Student: The binder covers a mostly helical surface of the plasmid maintenance system killer protein from Pasteurellaceae, where a hydrophobic patch lies among polar and positively charged side chains.

The target is: MIMHFACPDTKRFFNGERFVRFISCERLAIRKLQQLNAATSLEFLTKLPNNKLETTLYNHVSYYNLKINEQWSLLFLWDHNSPTDVKLVDMKEV

The starting 75-residue minibinder is: SRRRKERLLREARRLYFEISRDYPEEIEKSPDASILEYLGREALNNPEATEEEIEFYIEELKKILKEAKELRAAQ

Structure prediction before any mutation:
Amino acid sequence: MIMHFACPDTKRFFNGERFVRFISCERLAIRKLQQLNAATSLEFLTKLPNNKLETTLYNHVSYYNLKINEQWSLLFLWDHNSPTDVKLVDMKEV
Amino acid sequence: SRRRKERLLREARRLYFEISRDYPEEIEKSPDASILEYLGREALNNPEATEEEIEFYIEELKKILKEAKELRAAQ
Repeated sequence: MIMHFACPDTKRFFNGERFVRFISCERLAIRKLQQLNAATSLEFLTKLPNNKLETTLYNHVSYYNLKINEQWSLLFLWDHNSPTDVKLVDMKEV
Repeated sequence: SRRRKERLLREARRLYFEISRDYPEEIEKSPDASILEYLGREALNNPEATEEEIEFYIEELKKILKEAKELRAAQ
């Protein structure tokens, strides 16, 4: 279960709020968020077909990067058995 | 193919319902409850799933079912 969101927009988006800036990735981003919320291990995320899990330096911290498409990724940290500090990020702005 | 995909979906759905109906207490105690819920939703609700994805769902559901059976046998 997602224990913590890094920004309120990502939390509201996951809970069903529509955002104009997320429209182009909305369907796939919600699907990946649901995968992240279900995961109890990083192994589950890597074994799912069509997932690309990498690491990315963001604000001087090494985040896990679950790629959504060419522009968007989910960045998160991992604490115990749960994703934390989850945010939907436009990688063109990083 | 379309016919093969339909057969795989039927298998995934059968496994999901067997686990959910026959082993509810075992799943409640298992860390796999959230994974089972996700896999069931994908098998039931994702028309865009590929054969490869559905095969993955089946393999994971089989593991969950095996673990549930083992837990019941230990009780």

How do they meet?

Tutor: Through the binder's second and third helices and the loop between them. All structures and binding effects here are computed, not measured. Each round's substitutions go into the working design, the best binder so far.

Student: Would tyrosine 38 to glutamate with glutamate 52 to aspartate mature affinity?

Tutor: No, predicted affinity erodes sharply. Binder Tyr38 lies against target Gln34, Gln35, Ala38 and Phe44, and binder Glu52 against target Pro49. The variant has no reliable placement, perhaps because burying a charge is costly.

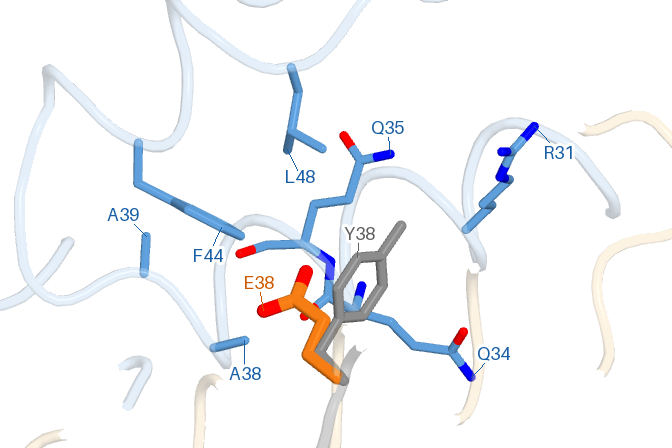
Tyrosine 38 to glutamate, overlaid on the earlier pose near target Gln35 and Phe44, with old side chain gray, new orange and target blue. Only one of the repeated predictions is pictured each time, with dashes for its possible hydrogen bonds; only those that persist from model to model count as bonds in the text.

Student: Is the interaction reinforced by isoleucine 35 to phenylalanine, glutamate 48 to glutamine, glutamate 53 to tryptophan and phenylalanine 56 to methionine?

Tutor: No, it is likely badly undermined, and no convincing complex forms. The acids pairing with target Arg27 and Arg31 disappear, and two side chains touching target Phe44 change shape.

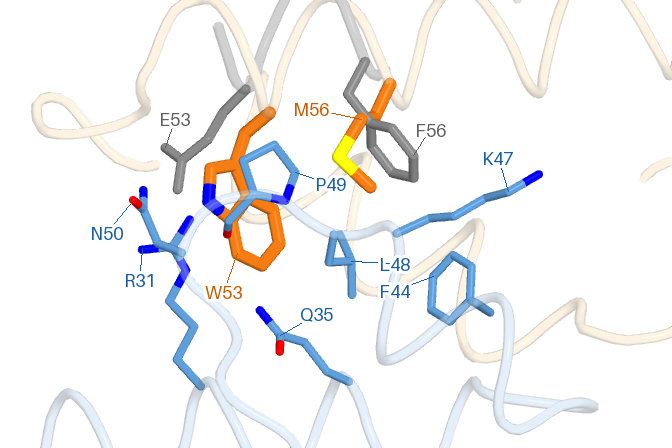
Phenylalanine 56 to methionine and glutamate 53 to tryptophan, overlaid near target Arg31 and Pro49.

Student: Explain what asparagine 46 to serine with glutamate 48 to aspartate does to binding.

Tutor: It enhances predicted binding, giving a new working design. In the binder's loop, Asp48 keeps the salt bridge to target Arg27, while Ser46 makes no lasting contact. The contacts don't explain the gain.

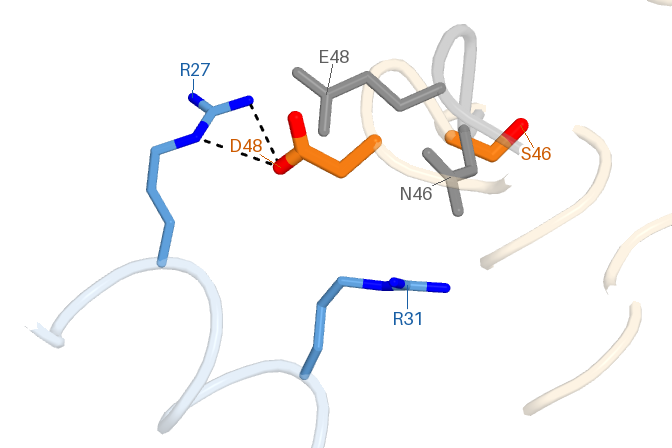
Glutamate 48 to aspartate and asparagine 46 to serine, near target Arg27 and Arg31.

Student: Would serine 34 to tyrosine, tyrosine 38 to glutamine, arginine 41 to histidine and phenylalanine 56 to tryptophan mature affinity?

Tutor: No, modelled affinity falls steeply, and the placement is uncertain. Binder Ser34 hydrogen-bonds to the backbone of target Ala38, and binder Phe56 rests on target Lys47, Leu48 and Pro49. Larger replacements may not fit.

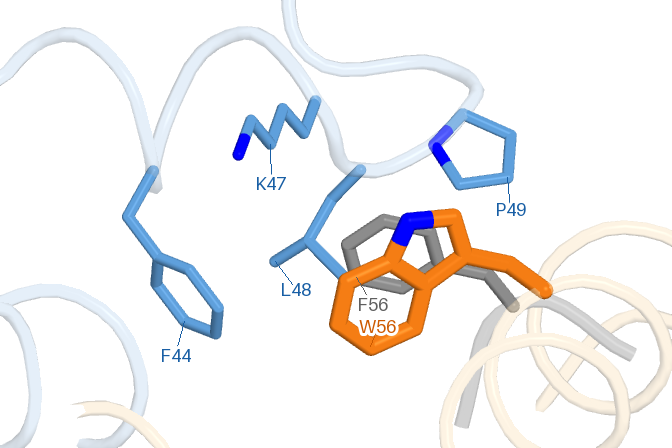
Phenylalanine 56 to tryptophan, near target Phe44, Lys47, Leu48 and Pro49.

Student: Do tyrosine 38 to phenylalanine, aspartate 48 to glutamate, alanine 49 to leucine and tyrosine 57 to phenylalanine reinforce the interaction?

Tutor: No, they likely undermine it severely. Removing both tyrosine hydroxyls removes hydrogen bonds to target Gln35 and Arg31, and salt bridges to target Arg27 and Arg31 also go.

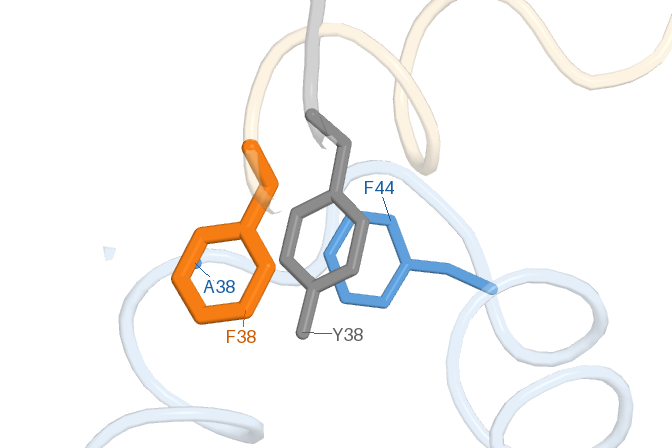
Tyrosine 38 to phenylalanine in the new pose, near target Ala38 and Phe44.

Student: What do tyrosine 38 to tryptophan, alanine 49 to tryptophan, glutamate 52 to tyrosine and tyrosine 57 to glutamine do?

Tutor: They greatly impair computed binding, leaving no dependable pose. Three enlarged side chains may crowd target Phe44, Arg31 and Pro49, which their predecessors touch.

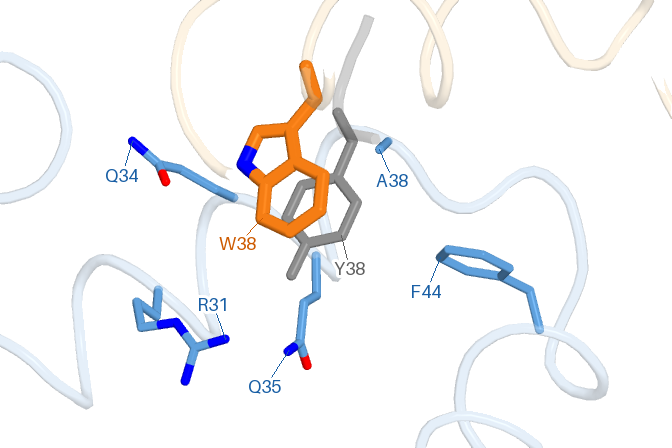
Tyrosine 38 to tryptophan, overlaid near target Gln35 and Phe44.

Student: Is glutamate 53 to tyrosine with phenylalanine 56 to asparagine affinity-maturing?

Tutor: No, expected affinity drops heavily, with no credible docking. The binder's third helix gives up an acid facing target Arg31 and a ring covering target Leu48 and Pro49, which polar asparagine probably cannot replace.

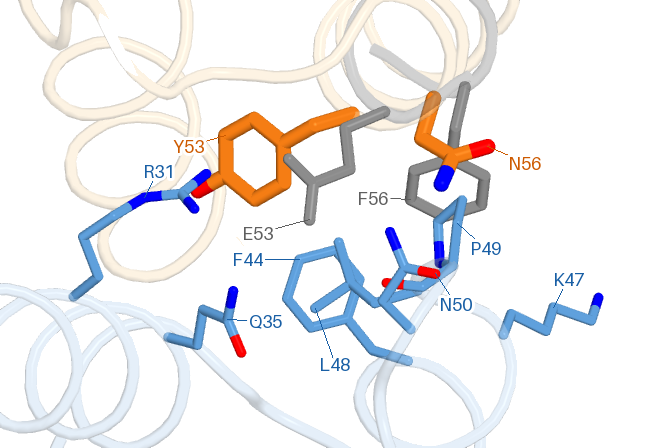
Phenylalanine 56 to asparagine and glutamate 53 to tyrosine, overlaid near target Arg31 and Leu48.

Student: Does arginine 41 to proline with glutamate 52 to tryptophan reinforce the interaction?

Tutor: No, it likely becomes far weaker, with no settled pose. Binder Arg41 only grazes target Gln34, but proline may break the second helix, and tryptophan may crowd target Pro49.

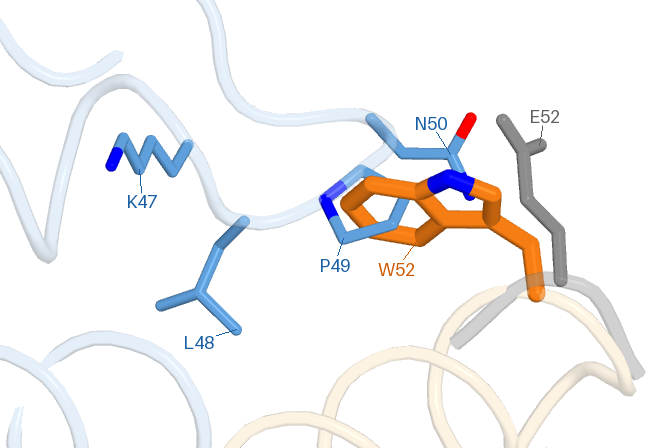
Glutamate 52 to tryptophan, overlaid near target Pro49 and Asn50.

Student: Explain the effect of phenylalanine 17 to aspartate, tyrosine 38 to phenylalanine, aspartate 48 to glutamate and alanine 49 to leucine.

Tutor: They strongly impair predicted binding. Binder position 17 stays off the interface, and Phe38 loses contact with target Phe44 and the hydrogen bond to target Gln35. Target Arg31 gains binder Glu48 as a partner but loses binder Glu42 and Tyr57.

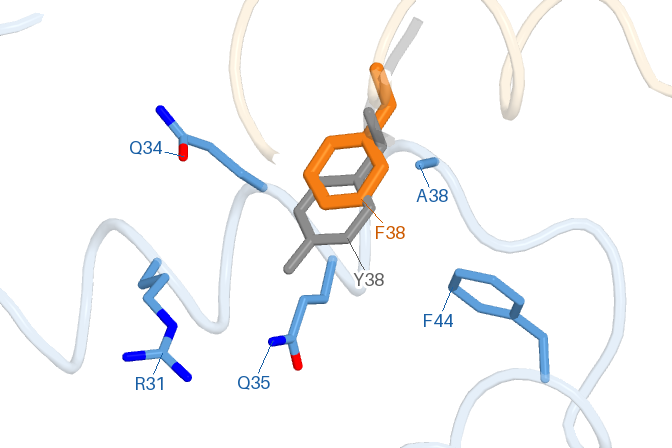
Tyrosine 38 to phenylalanine, near target Gln34, Gln35 and Phe44.

Student: Would just aspartate 48 to glutamate and alanine 49 to leucine mature affinity?

Tutor: No, computed affinity erodes sharply. The bridge to target Arg27 survives, but binder Glu42 loses target Arg31, and binder Tyr38 loses target Phe44 and its hydrogen bond. Since this pair suffices, the earlier losses cannot be pinned on binder Phe38.

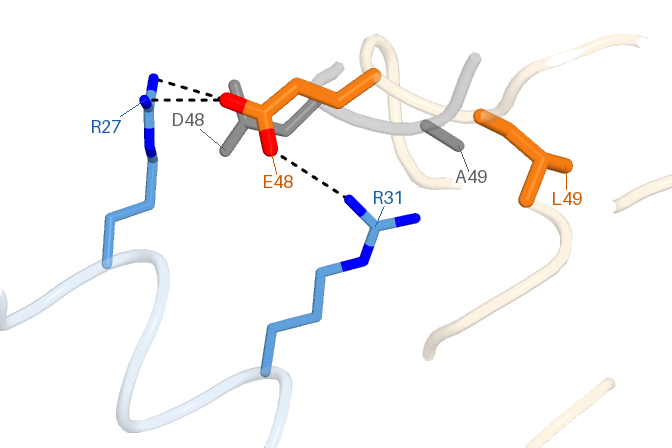
Aspartate 48 to glutamate and alanine 49 to leucine, near target Arg27 and Arg31.

Student: Is the interaction reinforced by alanine 49 to isoleucine with glutamate 52 to alanine?

Tutor: No, it is likely left about as is, so the working design stays. Binder Ile49 still brushes target Arg31 and binder Ala52 still meets target Pro49, suggesting that contact needs no charge.

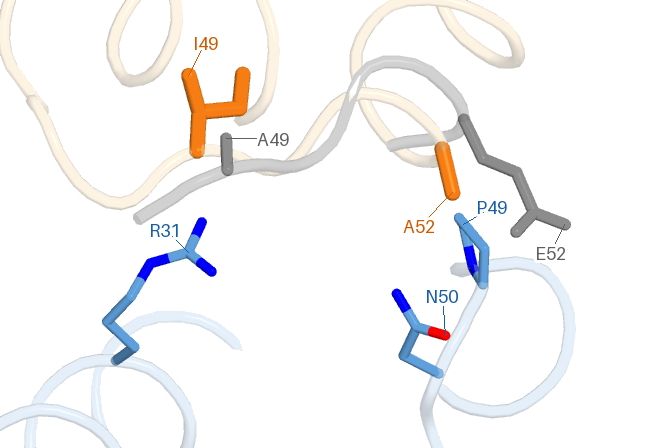
Glutamate 52 to alanine and alanine 49 to isoleucine, near target Arg31 and Pro49.

Student: What does isoleucine 35 to phenylalanine with aspartate 48 to tryptophan do?

Tutor: It severely impairs modelled binding, and no trustworthy arrangement emerges. Tryptophan cannot form the salt bridge to target Arg27, and phenylalanine may fit target Phe44 less well than isoleucine.

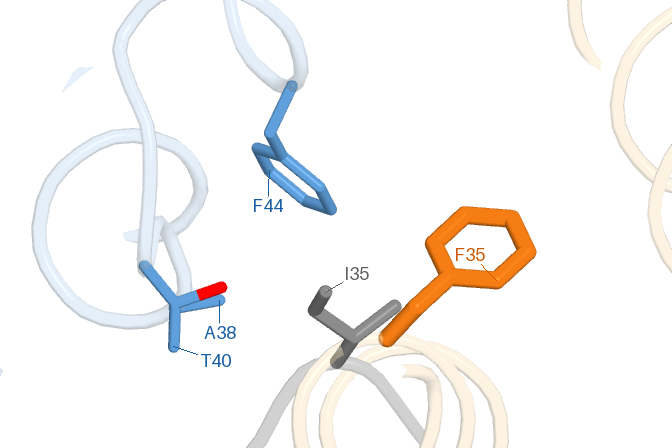
Isoleucine 35 to phenylalanine, near target Ala38, Thr40 and Phe44.

Student: Would tyrosine 38 to leucine with glutamate 42 to aspartate count as affinity-maturing?

Tutor: No, predicted affinity is far lower. Binder Asp42 still pairs with target Arg31, but binder Leu38 touches only target Gln35. Reduced packing may contribute.

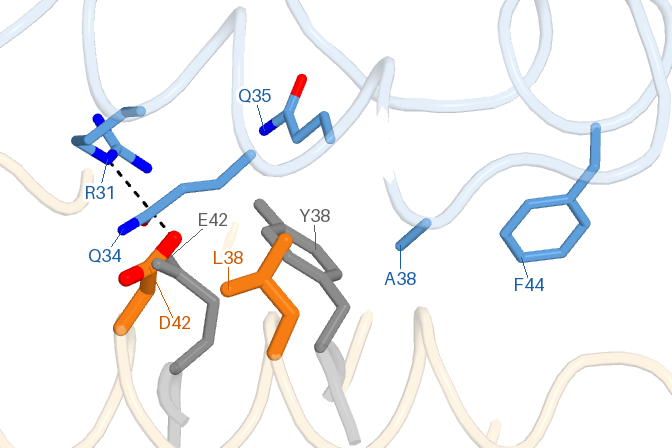
Tyrosine 38 to leucine and glutamate 42 to aspartate, near target Arg31 and Gln35.

Student: Do proline 24 to glycine, leucine 39 to isoleucine, alanine 43 to leucine and leucine 44 to tyrosine reinforce the interaction?

Tutor: Yes, it is likely reinforced, and all four enter the working design. These positions in the first two helices make no persistent target contact before or after. Binder Ser46 replaces Tyr57 in hydrogen-bonding to target Arg31, so the benefit may be indirect.

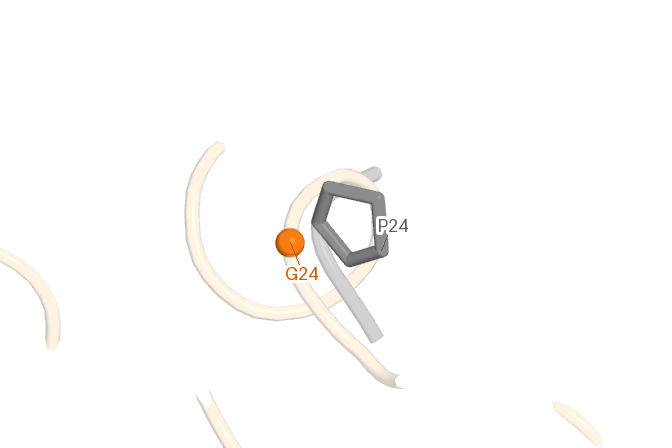
Proline 24 to glycine, with no target residue close enough to draw.

Student: Explain what isoleucine 35 to phenylalanine with glutamate 52 to isoleucine does.

Tutor: It greatly impairs expected binding. Binder Phe35 reaches target Lys47 as well as Phe44, but binder Ile52 scarcely meets target Pro49, and binder Ser34 stops packing against target Ala38. The new shapes may seat poorly.

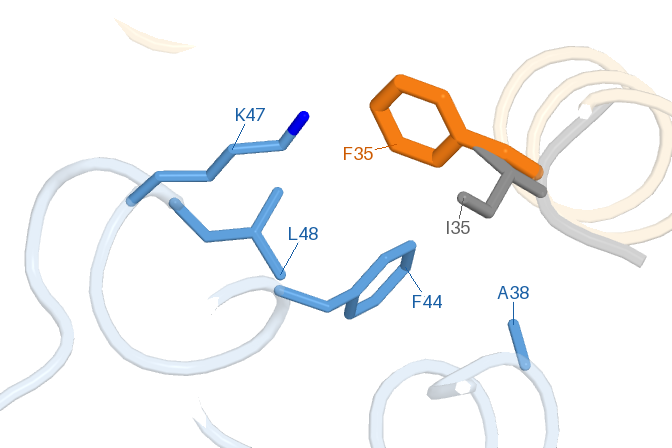
Isoleucine 35 to phenylalanine, near target Phe44 and Lys47.

Student: Would aspartate 48 to proline, glutamate 52 to glycine, glutamate 53 to alanine and phenylalanine 56 to tyrosine mature affinity?

Tutor: No, computed affinity plunges, with no clear binding mode. Acids serving target Arg27 and Arg31 are gone, and glycine may loosen the third helix.

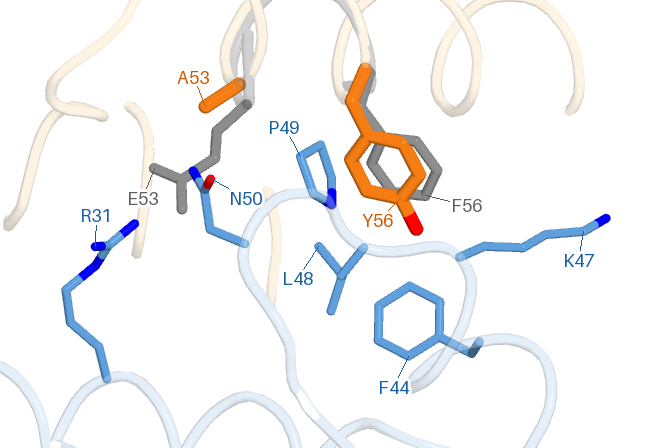
Phenylalanine 56 to tyrosine and glutamate 53 to alanine, overlaid near target Arg31 and Phe44.

Student: Is the interaction reinforced by glutamate 53 to threonine with phenylalanine 56 to alanine?

Tutor: No, it is likely deeply undermined, and the binder cannot be placed reliably. Threonine lacks the charge for target Arg31, and alanine is probably too small to cover target Phe44, Leu48 and Pro49.

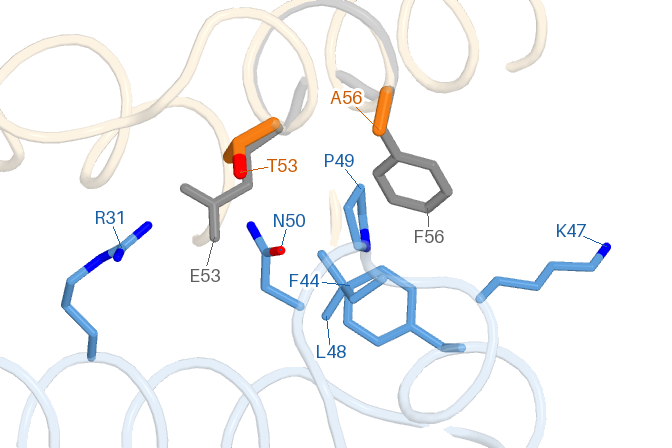
Phenylalanine 56 to alanine and glutamate 53 to threonine, overlaid near target Arg31 and Pro49.

Student: What does serine 30 to threonine with tyrosine 38 to alanine do to binding?

Tutor: It enhances predicted binding, and both are kept. Binder Thr30, in a loop, makes no lasting contact, but the pose shifts. Binder Ala38 retains target Phe44 and, with binder Ser34 and Glu37, now meets target Thr40, while binder Ile35 leaves target Phe44. Alanine may permit a reseating that larger replacements do not, though neither substitution is tested alone.

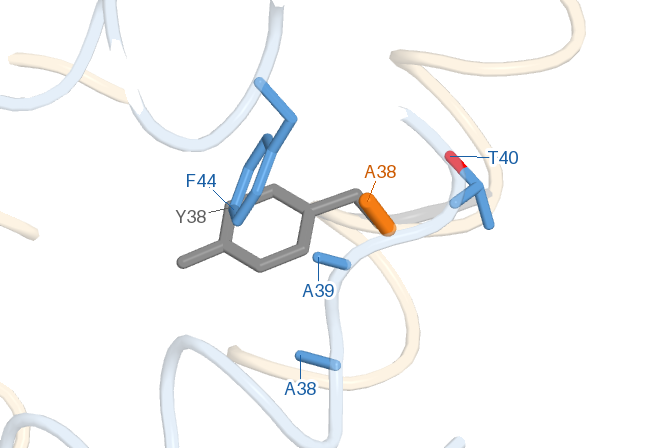
Tyrosine 38 to alanine in the new pose, near target Thr40 and Phe44.

Student: Which design is best overall?

Tutor: This one, predicted to bind far better than the start: SRRRKERLLREARRLYFEISRDYGEEIEKTPDASILEAIGRELYNSPDATEEEIEFYIEELKKILKEAKELRAAQ

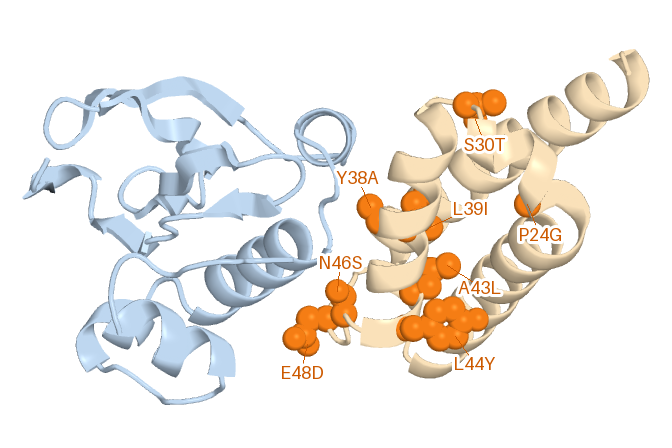
The final complex, with target pale blue, binder pale orange and side chains that differ from the start as orange spheres.

Student: What does this target want from a binder?

Tutor: The predictions favor hydrophobic cover bordered by acids. Binder Ala38, Phe56 and Tyr57 together cover target Phe44, Leu48 and Pro49. Binder Glu42 and Glu53 pair with target Arg31, and binder Glu60 with target Lys47. Short polar side chains suit the edges: binder Ser34 hydrogen-bonds to target Thr40, and binder Asp48 now to target Gln34.

They disfavor replacing binder Glu53 and Phe56 together, combining Glu48 with Leu49, and placing phenylalanine at binder position 35 or proline at 41, although all of that evidence comes from combined substitutions.